Side-chain substitutions in a minibinder against a SufBD core domain protein

The target is a SufBD core domain-containing protein of the SUF iron-sulfur cluster assembly system, and the sequence used may be a single domain of it. The site lies mainly on strands and loops toward its C-terminal end.

Target sequence: MKTFKILKDQHQEIKLTKPGQYLIELVGSGSSVEITGVFRSQKTEQKKIEVIIHHQAAHTQANTILKGVASDQSFLQLKGKIIINEKCGDTQSFLTERVLLLSEQAKAETVPDLEIKTDDVKCSHAASISSIPEEHLFYLQSRGIKKKTAEEMIVEGFLTI

Starting binder, 63 residues: GRISEKTHEQANELLDEIFKELQKKGLKFSVRQATITDENGNQYIKITVKIYDTGEILKFKLN

Computed backbone of the complex, before any changes:
């Protein structure tokens, strides 16, 4: 597990690419963080990512965007957890989890998990798992673009944050 | 089959309504969403809400 601590009035930008568990602690008042995670699973890989955003002070802000691409017969799990402790008012925390599936056999799971222990907060999440748009893929191929290149173009557009 | 993009949108909408209602009432709670694969390989979304203030547990299934 890798831990990040965001101190009083500190702002951090964190980019994640490796599977595993991450704990982001907003320990000081006025702390804020932007978290972006980009993950790929392929072949028979099974990758699991858990990002825990733990608000431990009032006046904190977090924005978390986790995106993944799963292909072949692989499995990709994105777990995002927001914990807002008691007496941590005037806090905002947003979580987005999105996965693009490139094959019929690829599987994914998005797991938003929220624990809100104070009432003066703004919290939301969005999660989606979608398949590669075959119409767009067919259109690119009809223009002479090879399938693999067309897939890469669609994936690059999806992963742009 | 897999969870459709429309079903994910329905889950997001449901959770937004839950957050609005519980936060408006000043309640403390937890929410967990899981994707479940049944015996036939079909997937559905399960949402579990635990309301700490009252001890209530609410469960939703979306497919």
């Amino acid at each position: 597990m890798k831990t990040f601590k965001i101190l009083k009035d500190q702002h951090q930008e964190i980019k994640l690419t490796k599977p595993g568990q991450y704990l982001i602690e907003l320990v000081g008042s006025g702390s804020s963080v932007e978290i972006t995670g980009v993950f790929r699973s392929q072949k028979t890989e099974q990758k699991k990512i858990e990002v825990i955003i733990h608000h431990q002070a009032a006046h904190t802000q977090a924005n978390t965007i986790l995106k993944g691409v799963a292909s072949d017969q692989s499995f990709l799990q994105l777990k995002g957890k927001i914990i807002i402790n008691e007496k941590c008012g005037d806090t905002q925390s947003f979580l987005t989890e999105r996965v693009l599936l490139l094959s019929e056999q690829a599987k994914a799971e998005t797991v938003p998990d929220l624990e809100i222990k104070t009432d003066d907060v703004k919290c939301s999440h969005a999660a989606s798992i979608s398949s590669i748009p075959e119409e767009h893929l067919f259109y690119l191929q009809s223009r002479g673009i090879k399938k693999k290149t067309a897939e890469e173009m669609i994936v690059e557009g999806f992963l742009t944050i | 089959g897999r969870i459709s993009e429309k079903t994910h949108e329905q889950a997001n909408e449901l959770l937004d309504e839950i957050f609005k209602e519980l936060q408006k009432k000043g309640l403390k709670f937890s929410v967990r969403q899981a994707t479940i694969t049944d015996e036939n390989g079909n997937q559905y979304i399960k949402i579990t809400v635990k309301i700490y203030d009252t001890g209530e547990i609410l469960k939703f299934k979306l497919n």

All structures and outcomes here are model predictions, and none has been checked by experiment. Each mutant is made from and compared with the parent sequence, meaning the best design so far. Substitutions are always in the binder.

V31I, in the binder's first strand, leaves predicted affinity about the same. Neither version has a reliably modelled position on the target, so there are no contacts to compare. The starting design remains the parent sequence.

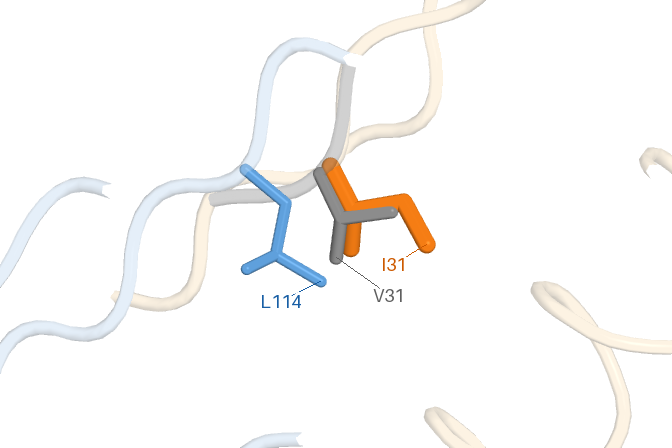
V31I beside target L114, with the old side chain in gray, the new one in orange and the target's residues in blue. The close-ups each come from a single predicted structure, whose polar contacts are dashed; the text counts only contacts that most of the models share.

N12H+L15Y+Y52N is a poorer predicted binder and is dropped. It alters the first helix at 12 and 15 and a loop at 52. The binding mode is still unresolved, so contacts cannot explain the loss.

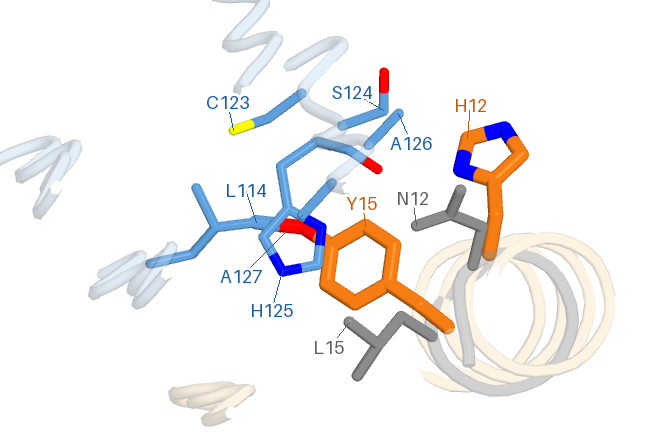
N12H and L15Y with target L114 and C123 through A127.

L15V greatly increases predicted affinity. The binder now takes a defined position, with V15 on its first helix resting against target H125. Valine is hydrophobic like leucine but shorter, and it may let the helix settle onto the target strand where a larger side chain cannot. This mutant becomes the parent sequence.

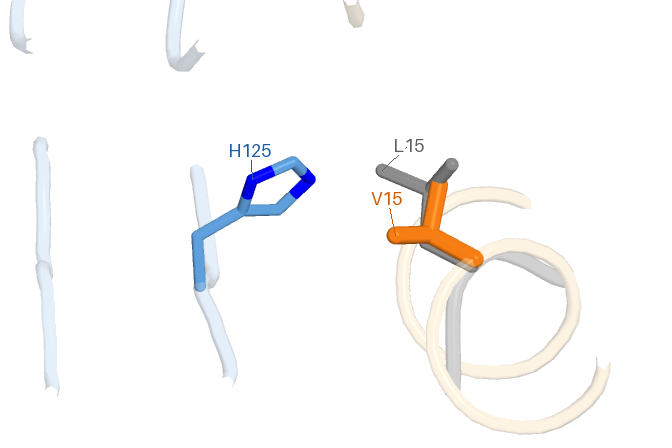
L15V with target H125.

With I36L, the design is predicted to bind more tightly. I36, on the first strand, has no consistent contact with the target, whereas L36 lies against target E109. Moving the branch point away from the backbone probably helps it reach the nonpolar stem of that glutamate. I36L is carried forward with L15V.

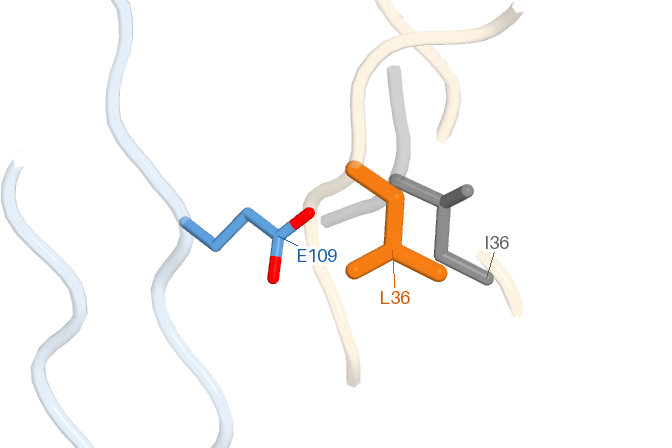
I36L with target E109.

K28E makes no appreciable difference to predicted affinity. The loop lysine contacts target E86 and K117. In an altered pose, the glutamate forms a salt bridge with target K117 but also sits against the like charge of target E115. Attraction and repulsion may roughly cancel, and K28 stays.

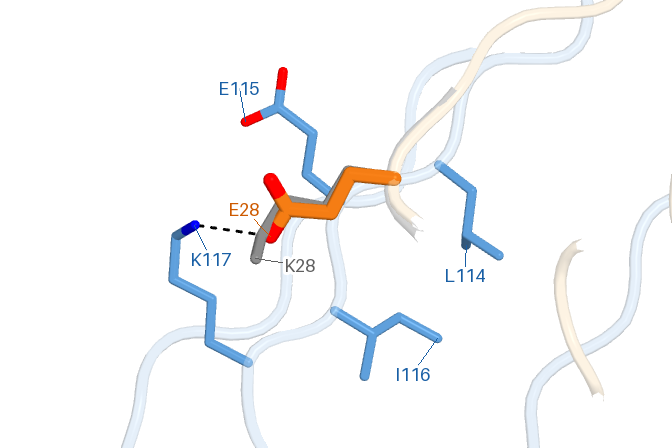
K28E with target L114 through K117, the old binder superimposed on the new pose.

R2M is predicted to bind about as well as the parent sequence. The loop arginine touches target L101 and hydrogen bonds to target S131 and the backbone of S103, E104 and A106. Methionine gives up those bonds and lies along target L101, I129, S130 and S131, so packing may compensate for the lost polar contacts. It is not kept.

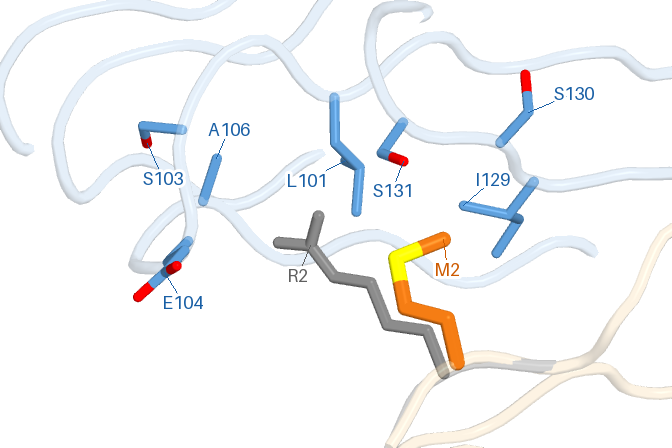
R2M among target L101, S103, E104, A106 and I129 through S131.

For H8F+F19E+T35S, predicted affinity decreases, and the pose changes. F8 still contacts target I129 but cannot make histidine's hydrogen bond to its backbone. Binder residue 19 leaves target I116, V121 and C123 for P112 and H125, while the backbone pairing of binder residue 35 moves from target T110 to A108. Replacing a ring on a hydrophobic patch with a charge is a plausible cost, though no substitution is isolated. None is retained.

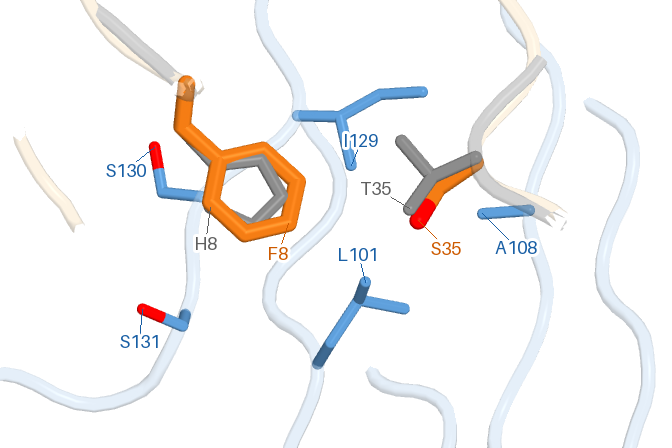
H8F and T35S with target L101, A108 and I129 through S131, the old binder overlaid on the new pose.

H8F+N12E+F19T is predicted to bind more weakly and is set aside. The hydrogen bonds from binder H8 and N12 to the target backbone at I129 and A127 disappear, although both replacements still touch that strand. T19 only grazes target L114, I116 and C123. Lost hydrogen bonding, thinner packing or both could be responsible.

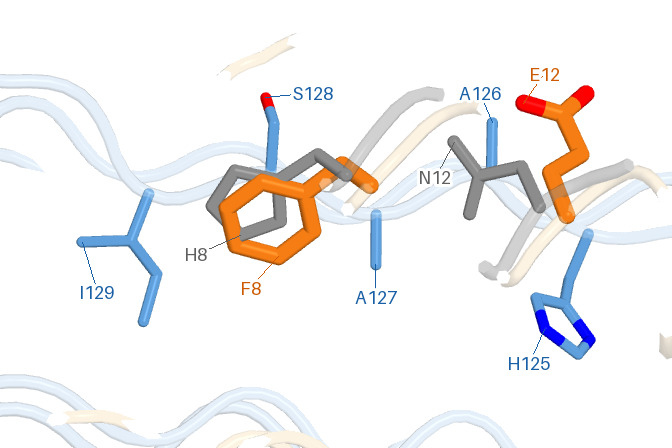
H8F and N12E along target H125 through I129.

R32V sharply decreases predicted affinity. In the parent sequence, this strand arginine lies across target V111 and D113 and forms a salt bridge with the aspartate. Valine has neither the reach nor the charge, and the binder shifts so that V32 meets target P112 and A127. R32 stays.

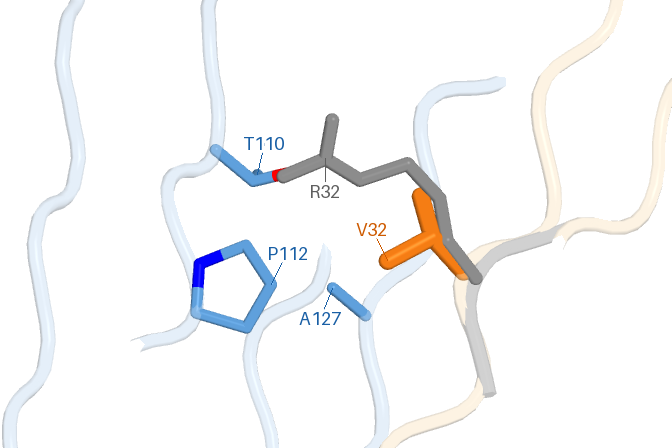
R32V with target T110, P112 and A127, the old binder superimposed on the new pose.

R32W gives a far poorer predicted binder and is discarded. The arginine's contacts with target V111 and D113 give way to a complex with no dependable arrangement. A large nonpolar surface apparently cannot stand in for a flexible, positively charged side chain here.

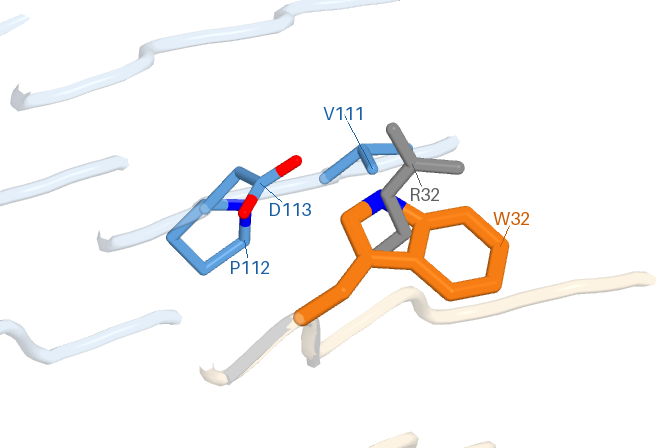
R32W with target V111, P112 and D113, the mutant placed on the earlier design's pose.

G26E+Q33L+L36Y is predicted to bind much more weakly. E26 puts a negative charge against target D119, which glycine only brushes. L33 preserves the backbone pairing with target P112 but loses glutamine's packing and hydrogen bond with target H125. Y36 makes only marginal contact with target E109. Any of these could contribute, and the parent sequence is unchanged.

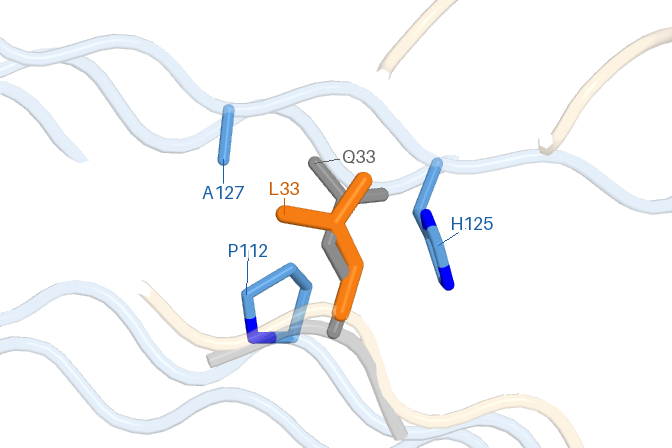
Q33L with target P112, H125 and A127.

A34W lowers predicted affinity. The alanine sits against target V111, while the tryptophan meets target E109 in a different pose. This suggests that the original strand pairing has little room for so large a ring, and A34 is retained.

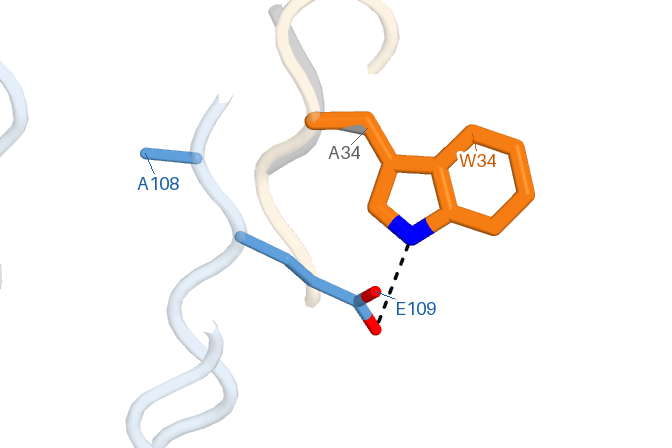
A34W with target A108 and E109, the old binder overlaid on the new pose.

With F19V+Q23E+G26Y, predicted affinity decreases steeply and the binder is repositioned. V19 only skims target L114 and H125, in place of phenylalanine's hydrophobic contacts. E23 lacks the amide that lets glutamine donate a hydrogen bond to the backbone of target V121, and Y26 finds no lasting partner. This end of the helix seems to lose its hold, but the individual effects cannot be separated. The mutant is dropped.

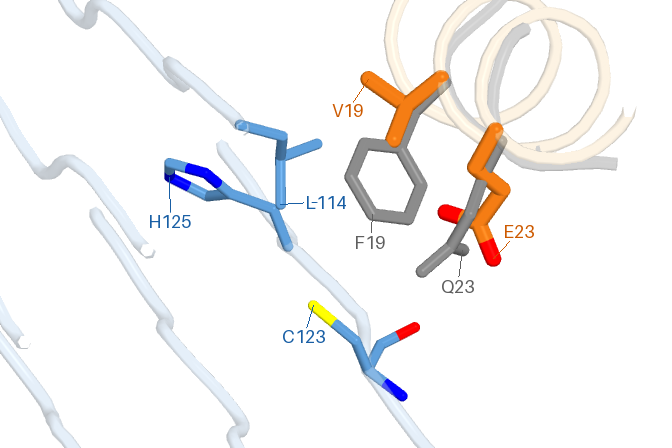
Q23E and F19V with target L114, C123 and H125, the old binder superimposed on the new pose.

R32Y is a much poorer predicted binder and is not kept. Its placement on the target is uncertain, and neutral tyrosine cannot reproduce the salt bridge to target D113. Taken with valine and tryptophan, it suggests that this position depends on arginine's charge, its long flexible shape, or both.

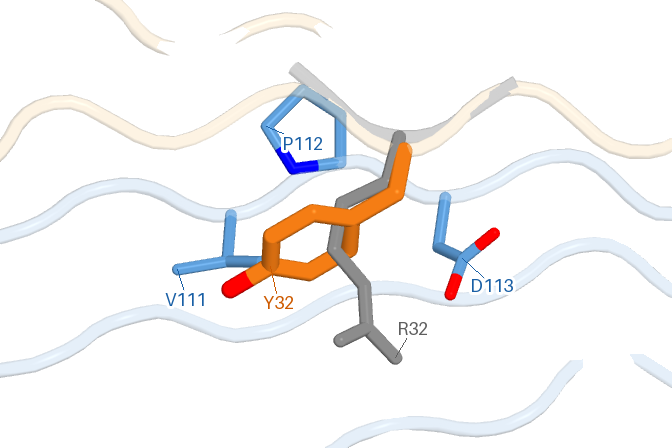
R32Y with target V111, P112 and D113, the mutant placed on the earlier design's pose.

L36V weakens predicted binding. Valine fails to maintain leucine's contact with target E109, as isoleucine does earlier in the series. Both branch at the beta carbon, which supports the idea that leucine's shape supplies the needed reach. L36 stays.

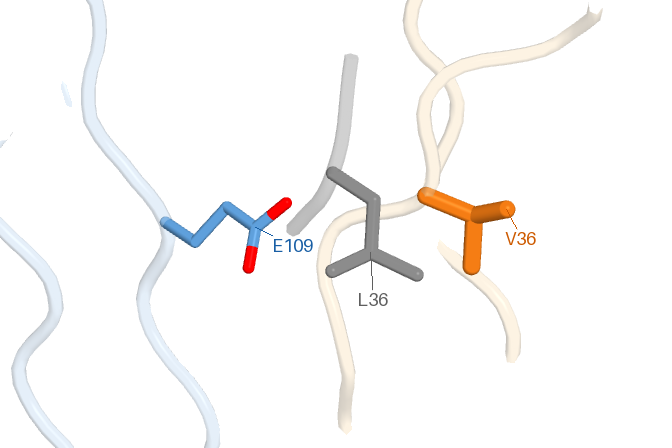
L36V with target E109.

R2K+V31I+Y52L increases predicted affinity and becomes the parent sequence. K2 keeps the hydrogen bond to target S131 but loses arginine's other contacts. I31 makes the same backbone pairing with target L114 as valine, and L52 contacts target K117 where tyrosine contacts E115. These contacts do not readily explain the gain, and no single substitution can take the credit.

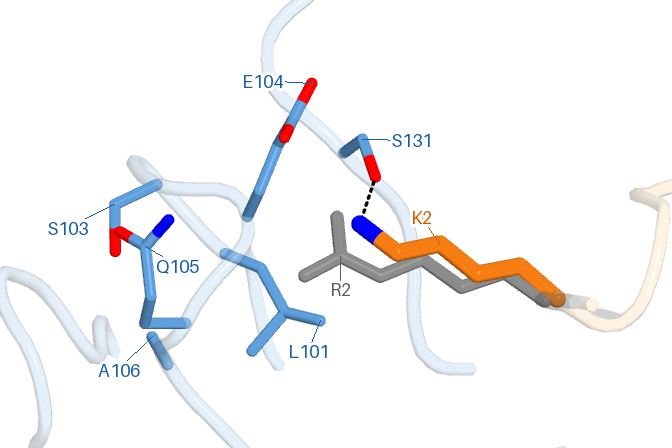
R2K with target L101, S103 through A106 and S131.

The best design overall is R2K+L15V+V31I+I36L+Y52L. It is a far better predicted binder than the start, with a confidently modelled interface.

Final sequence: GKISEKTHEQANELVDEIFKELQKKGLKFSIRQATLTDENGNQYIKITVKILDTGEILKFKLN

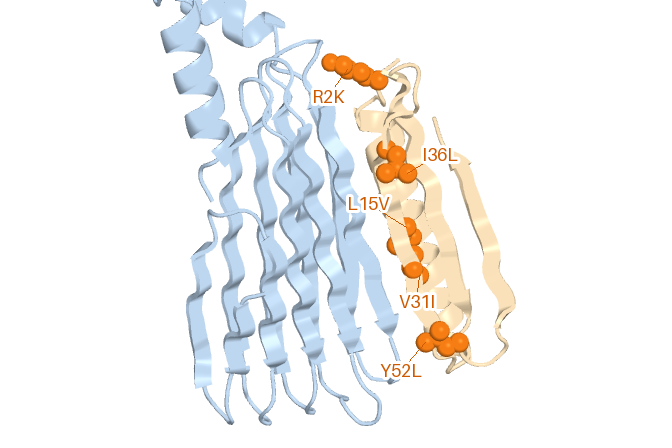
The whole final complex, with the target in pale blue, the binder in pale orange and side chains that differ from the start as orange spheres.

The predictions favor a binder that pairs a strand with the target and lays a helix alongside it. The backbones of binder F29, I31, Q33 and T35 hydrogen bond to target I116, L114, P112 and T110, respectively. Along this binder strand, single substitutions support arginine at 32, a small side chain at 34 and leucine at 36. R32 still lies against target V111 and D113 in the final model, although the salt bridge is not seen there.

On the binder helix, the clearest preference is for compact valine at 15, facing target H125. Combined mutants give less direct support for a large hydrophobic residue at 19, over target L114, I116 and C123, and for hydrogen-bonding side chains at binder H8, N12, Q23 and, on the strand, Q33. Binder loop positions 2 and 28 appear more tolerant. The predictions argue against valine or aromatic rings at 32, bulk at 34 and beta branching at 36, and more tentatively against small or charged residues at 19 and an acidic side chain beside target D119.